The target was a bacterial protein with an HxlR-type helix-turn-helix domain, a fold commonly found in DNA-binding regulators. The site spanned helical surface, a pair of strands and the proline-rich loop between those strands. The binder was a nanobody of 114 residues, numbered here sequentially along the chain. Every structure below was modelled, and every verdict on binding is a prediction from the modelled interface, with nothing measured.

Target sequence: MENVNEEILLKCPIEKTMSVIGGKWTFLILRDLFYGPKRFAELERRLSGISPRTLSLRLKELEQENIIKRTIYSTMPPHVEYSLTKKGETLRPIFDAMKDWGNEWKILDE

Starting nanobody: QVQLQESGGGLVQAGGSLRLSCAASGSIYSFVYMGWYRQAPGKQREFVAISDDDQTKYAGSVKGRFTISRDNAKNTVYLQMNSLEPEDTAVYYCNVLQFDDLYWGQGTQVTVSA

This is the structural model for those sequences.
């Protein structure tokens, strides 16, 4: 079956990047994962106001883009952790640059 | 909020086959792990198999003999058990891991006679 989205105009590289990591929740998830692997409940607790459904969808999207991975531990009881892939780790300089810009220009309004 | 019901257990001779089924009902999301654990008399419950849409894992002792599969339309997970051995005798428990929430079935007895 042909891809139904082939009619969409090609996007520039910056737009392509934003389609993957753009959005409030996606940025916050990635920020937290730079500090190491997290369980779903840890991410949910740290991301005040996110619903479990929204968190699960954002994690699935990041996983489909190979930015994060899910690791199932077959212990008793079983559990799952989310962590950055090698591709996901390459986003760190982008986040550092955004942090540096924000600190330099000190955006103080809501 | 998730209820699990196993079926398909029974008595079988060594070398035989059984297929276990586990139907899940309740509040089930599309991104869940479903799996099988087992508990032999006097032993701790141990891992057998677990799966989601992307990942499948097996315990070393069952790899190559057991196959986990899912029917997402029916929220049902199966365990095809081939080349059964007496050491496979146990109560088999289905589970669902939904985010950090873990749900268990009541178990189904599998007995493999020599």
């Amino acid at each position: 079956m042909e891809n139904v989205n082939e009619e969409i105009l090609l996007k520039c590289p910056i737009e392509k990047t934003m389609s993957v990591i753009g959005g409030k929740w996606t940025f916050l998830i990635l920020r937290d994962l730079f500090y190491g692997p997290k369980r779903f409940a840890e991410l949910e607790r740290r991301l005040s106001g996110i619903s479990p459904r929204t968190l699960s969808l954002r994690l699935k999207e990041l996983e489909q883009e190979n930015i994060i991975k899910r690791t199932i531990y077959s212990t008793m009881p079983p559990h799952v952790e989310y962590s950055l892939t090698k591709k996901g780790e390459t986003l760190r300089p982008i986040f550092d640059a955004m942090k540096d810009w924000g600190n330099e220009w000190k955006i103080l309004d809501e | 909020q998730v209820q699990l019901q196993e079926s398909g257990g029974g008595l079988v001779q060594a070398g035989g086959s059984l297929r276990l089924s586990c139907a899940a009902s309740g509040s089930i999301y599309s991104f869940v792990y479903m799996g099988w654990y087992r508990q032999a008399p006097g032993k701790q419950r141990e891992f057998v198999a677990i799966s989601d849409d992307d990942q499948t894992k097996y315990a070393g002792s069952v790899k190559g003999r057991f196959t986990i599969s899912r029917d997402n339309a029916k929220n049902t997970v199966y365990l095809q058990m081939n080349s059964l051995e007496p050491e496979d005798t146990a109560v088999y428990y289905c589970n669902v891991l939904q985010f950090d929430d873990l749900y268990w079935g009541q178990g189904t007895q599998v007995t493999v006679s020599a």

In the starting model, the nanobody's CDR1 and CDR2 faced the target's K60, R70 and I72. CDR3 reached across R39, F40, A41 and P52, and joined framework residues around the target loop from S74 to P78. Each variant was built on the best design so far, the baseline, and compared with it.

The first variant changed Y to R at position 33, in CDR1, and predicted affinity fell sharply. The tyrosine had hydrogen-bonded to the target's R70 and rested against I72 and V80. With arginine, no reliable bound structure emerged. A positive charge so near R70, beside hydrophobic side chains, was a plausible cause.

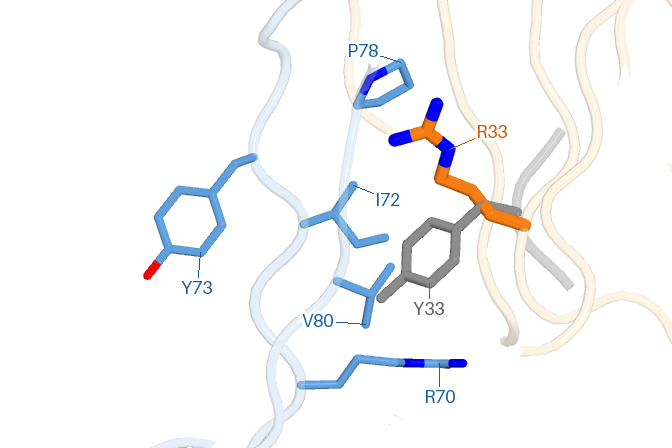
Y to R at position 33 near the target's R70, I72 and V80, with the old side chain in gray, the new one in orange and target residues in blue. Each close-up shows one of several predicted models, with close polar atoms joined by dashes; the discussion ignores those that don't recur across predictions.

Y to K at position 33 was predicted to be severely damaging. Again the model could not place the nanobody with confidence. Lysine is slimmer than arginine but carries the same charge, which strengthened the suspicion that this patch disfavored a cation. The tyrosine stayed.

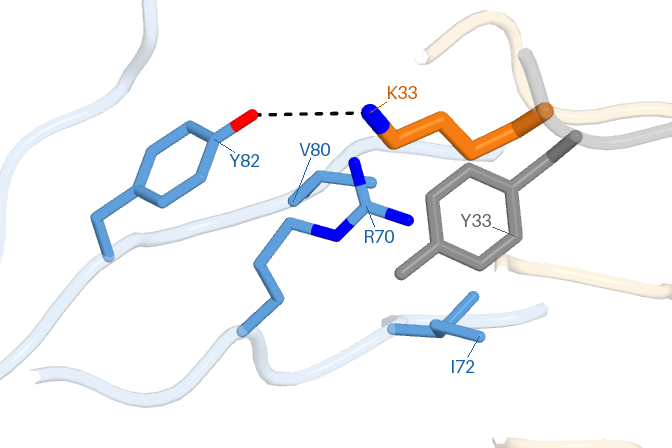
Y to K at position 33, with the target's R70, I72, V80 and Y82.

In CDR3, F to L at position 99 was predicted to be tolerated. The phenylalanine had lain against the target's F40 and P52, while the smaller leucine reached only F40. The aromatic ring seemed dispensable, but with nothing gained, the baseline kept it.

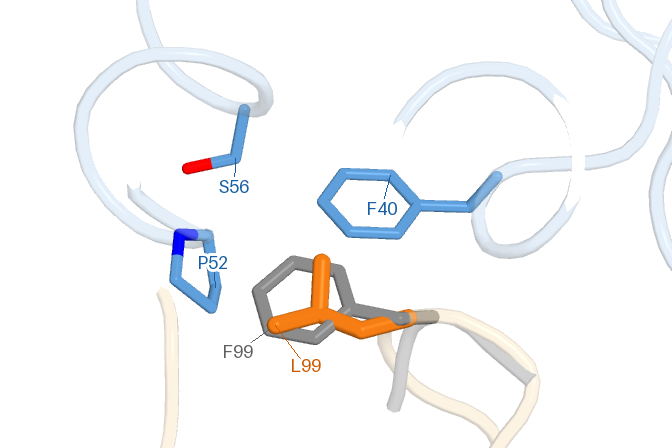
F to L at position 99, with the target's F40, P52 and S56.

Next came three CDR3 mutations together, L to F at position 97, D to Y at position 100 and L to Y at position 102, and predicted affinity dropped steeply. The leucines had covered the target's P77, P78 and H79. D100 had formed a salt bridge with R39 and a hydrogen bond to the backbone of A41. The variant gave no trustworthy pose. Crowding by the rings or loss of the charge pair could have been responsible, but no single mutation could be blamed.

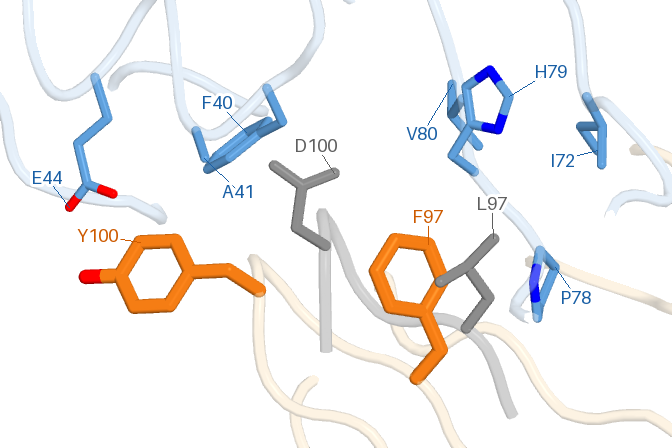
D to Y at position 100 and L to F at position 97, with target residues including F40, A41, P78 and H79.

A variant combining I to F at position 50, F to H at position 99 and L to M at position 102 was predicted to be damaging. The original residues had touched the target at I72, at F40 and P52, and at P77 and P78, respectively. The new complex was too uncertain to show which change mattered, and none was kept.

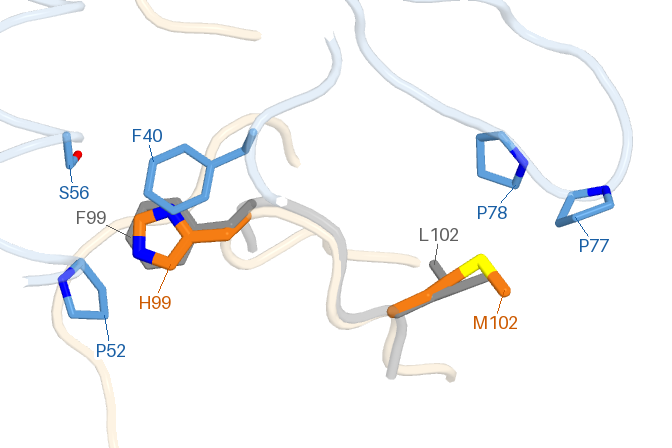
F to H at position 99 and L to M at position 102, with the target's F40, P52, P77 and P78.

With L to N at position 102 alone, predicted affinity rose sharply. Asparagine kept the leucine's contacts with the target's P77 and P78 and added a hydrogen bond to the P78 backbone. Proline has no backbone NH, but its carbonyl can accept a bond from an amide side chain. The nanobody's I50 and N95 also came against P78, and W104 against P77, suggesting that the whole loop sat more snugly. This became the baseline.

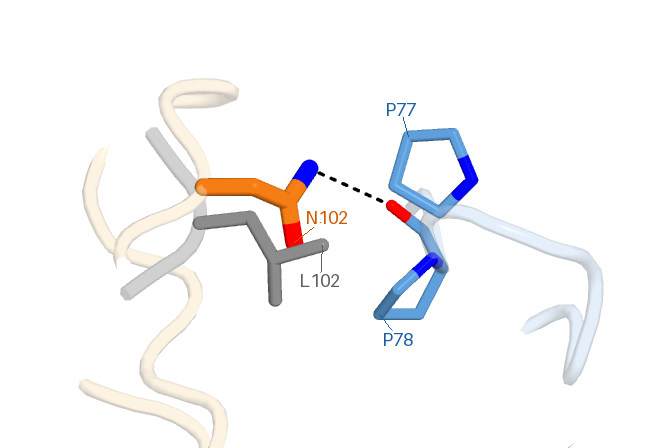
L to N at position 102, beside the target's P77 and P78.

Changing N to W at position 102 was predicted to be highly damaging. The asparagine and its backbone hydrogen bond were gone, and no convincing complex remained. Tryptophan often stacks well on proline, but here it was probably too large for the space beside the loop. N102 stayed.

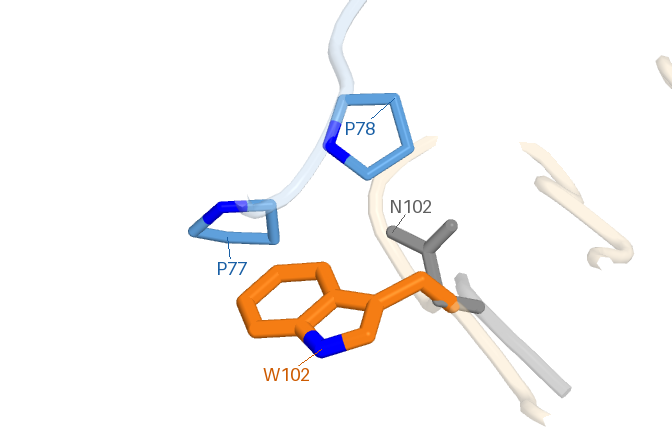
N to W at position 102, beside the target's P77 and P78.

The next variant carried S to D at position 30, Y to L at position 33 and K to I at position 57, and was predicted to be advantageous. D30 only grazed the target's S56, where serine had made no lasting contact. L33 gave up the hydrogen bond to R70 but still covered I72 and V80. In CDR2, I57 lay against I72, whereas lysine had bonded to that residue's backbone and touched S74.

Nearby, the backbone of the nanobody's F31 gained a hydrogen bond to R70, while its D54 lost a salt bridge to the same arginine. Aliphatic side chains plausibly suited the hydrophobic strand surface, though the credit belonged to the set. All three mutations entered the baseline.

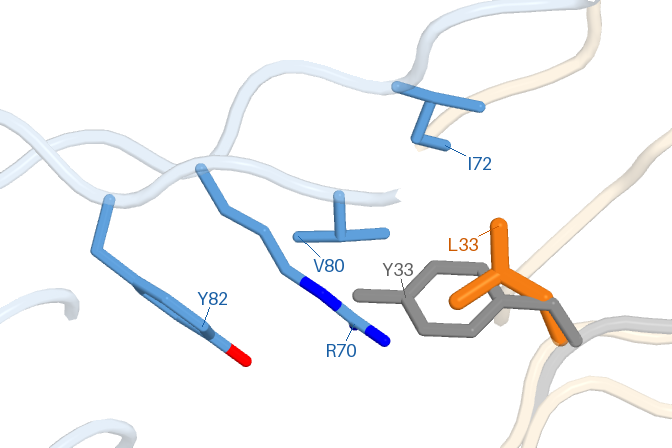
Y to L at position 33, with the target's R70, I72, V80 and Y82.

Predicted affinity held steady after G replaced F at position 99. The ring had been touching the target's F40, P52 and S56, and glycine barely brushed F40 and V80. CDR1 contacts shifted, perhaps in compensation: the nanobody's Y29 moved onto P52 and the backbone of its I28 bonded to R53. A side chain that looked well seated had proved replaceable, though the baseline retained it.

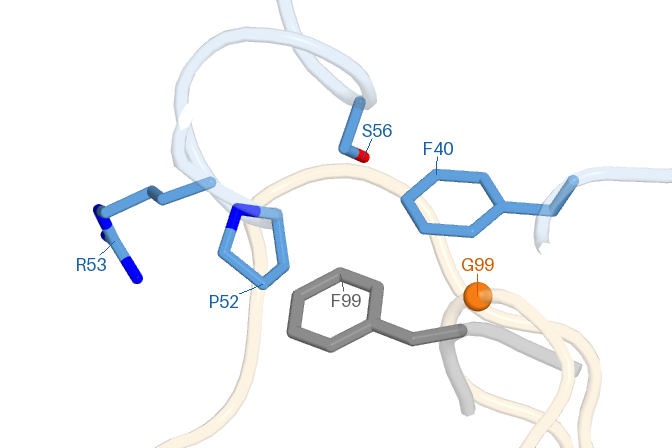
F to G at position 99, with the target's F40, P52, R53 and S56.

In CDR2, D to T at position 54 was predicted to be tolerated. The aspartate had paired with the target's K60 but also sat near the negatively charged E63. Threonine made no persistent contact, so an attraction and a repulsion may have vanished together. The baseline was unchanged.

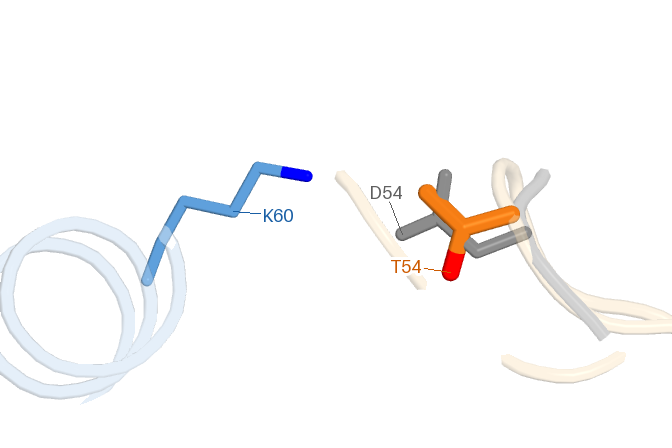
D to T at position 54, near the target's K60.

F to I at position 31, in CDR1, raised predicted affinity. The phenylalanine had leaned on the target's K60 and bonded to R70 through its backbone, yet isoleucine made no stable contact at all. The gain seemed to come from its neighbors: D30 now hydrogen-bonded to S56 and took over the K60 salt bridge from D54, and V32 settled against R70. Removing the ring may have let CDR1 seat better, even though I50 lost touch with I72. The mutation was carried forward.

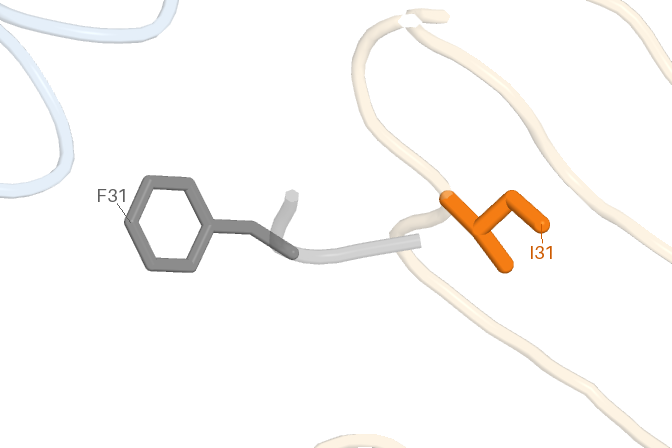
F to I at position 31, with the old binder laid onto the new pose and no target residue close enough to draw.

Swapping D for E at position 30 left predicted affinity about level. The longer glutamate kept the salt bridge with the target's K60 and still touched S56, but lost the hydrogen bond to it. Charge appeared to matter more than exact length, and aspartate remained.

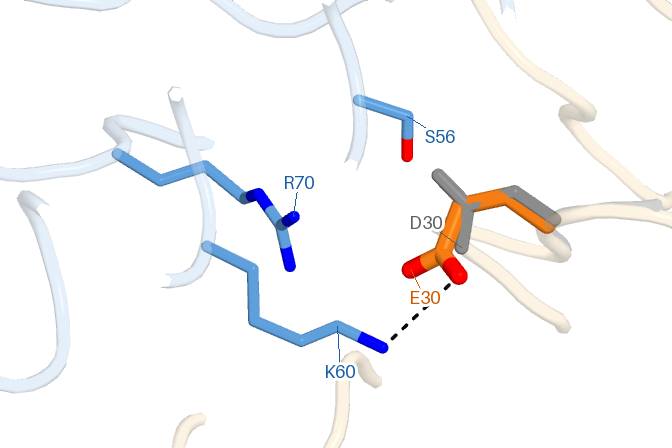
D to E at position 30, with the target's S56, K60 and R70.

When D to E at position 30 was joined by L to Y at position 33 and D to K at position 52, predicted affinity fell a long way. D52, in CDR2, had formed a salt bridge with the target's R70. Lysine paired with E63 instead while lying against R70, and E30 switched from K60 to R70. Y33 touched P78 and V80 but left I72, and the nanobody's D53 ended up near the like-charged E63.

Since E30 alone had been tolerated, suspicion fell on the other mutations or the combination. A cation beside R70 echoed the earlier variants at position 33, but was not isolated here. The new salt bridges did not rescue the variant, and it was dropped.

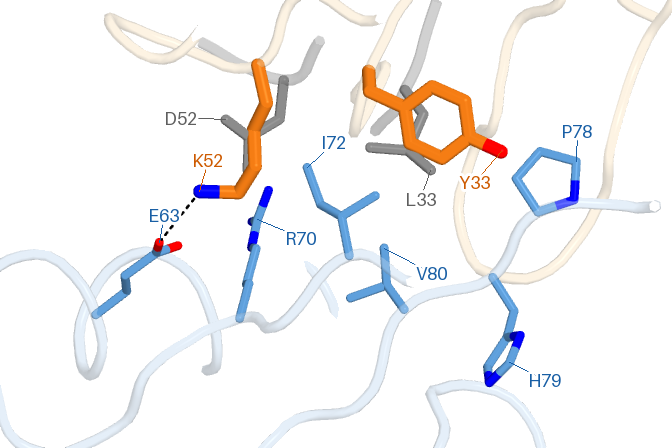
L to Y at position 33 and D to K at position 52, with target residues including E63, R70, I72 and V80.

A single CDR3 mutation, D to W at position 100, was predicted to be damaging. Tryptophan spread over the target's F40, A41, E44 and P52, but forfeited the R39 salt bridge and the hydrogen bond to the A41 backbone. Broader packing apparently could not replace those polar links, so D100 stayed.

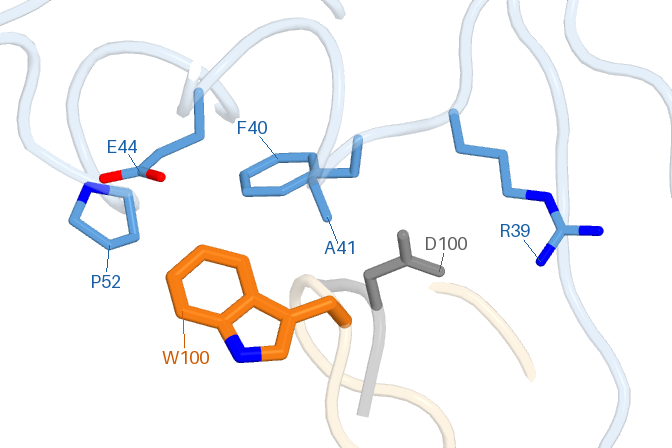
D to W at position 100, with the target's R39, F40, A41, E44 and P52.

D to S at position 52 made little difference to predicted affinity. Serine lost the salt bridge with the target's R70 and only skimmed I72, while the nanobody's I50 picked up S74. That salt bridge therefore looked optional, although the baseline kept it.

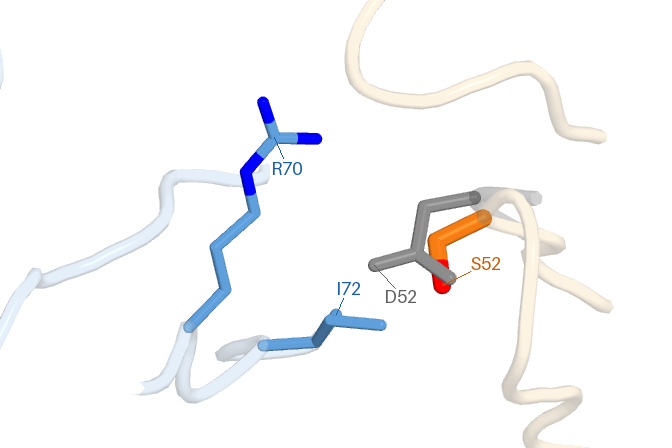
D to S at position 52, with the target's R70 and I72.

Together, V to I at position 32, L to V at position 97 and F to W at position 99 were predicted to be tolerated. I32 touched the target's R70 and V80 just as valine had. The shorter V97 withdrew from H79 and V80 and scarcely reached P78, while W99 kept F40 and P52 and traded S56 for R53. Small gains and losses may have cancelled, and none of these was adopted.

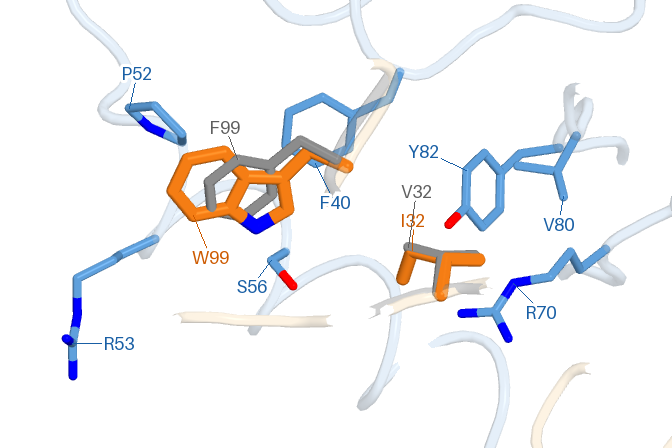
F to W at position 99 and V to I at position 32, with target residues including F40, P52, R53, R70 and V80.

The best design overall carried D30, I31, L33, I57 and N102 in place of the starting residues. Its predicted affinity was far above that of the start, and its interface was modelled with confidence.

Final nanobody: QVQLQESGGGLVQAGGSLRLSCAASGSIYDIVLMGWYRQAPGKQREFVAISDDDQTIYAGSVKGRFTISRDNAKNTVYLQMNSLEPEDTAVYYCNVLQFDDNYWGQGTQVTVSA

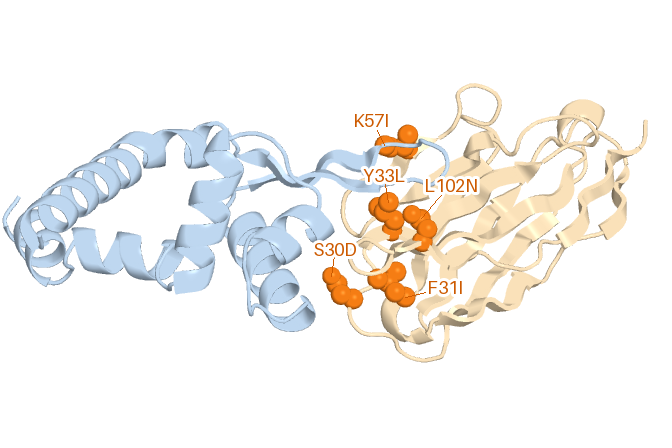
The whole final complex, with the target in pale blue, the nanobody in pale orange and side chains that differ from the start as orange spheres.

For this target, the predictions favored a close fit around the proline-rich loop, above all a compact asparagine at binder position 102 bonding to the P78 backbone. The binder's Y37, R45, F47 and W104 also lined that loop, though they were never varied. At position 100 the predictions favored aspartate, facing the target's R39 and A41. The best models set aliphatic residues at positions 32, 33 and 57 against the strand surface around I72 and V80, with an acid at position 30 for K60 and isoleucine over phenylalanine at position 31.

Position 99 was permissive, and positions 52 and 54 could each trade their acid for a small neutral residue. What the predictions disfavored was positive charge near the target's R70, most clearly at position 33, and bulky aromatic side chains at positions 100 and 102.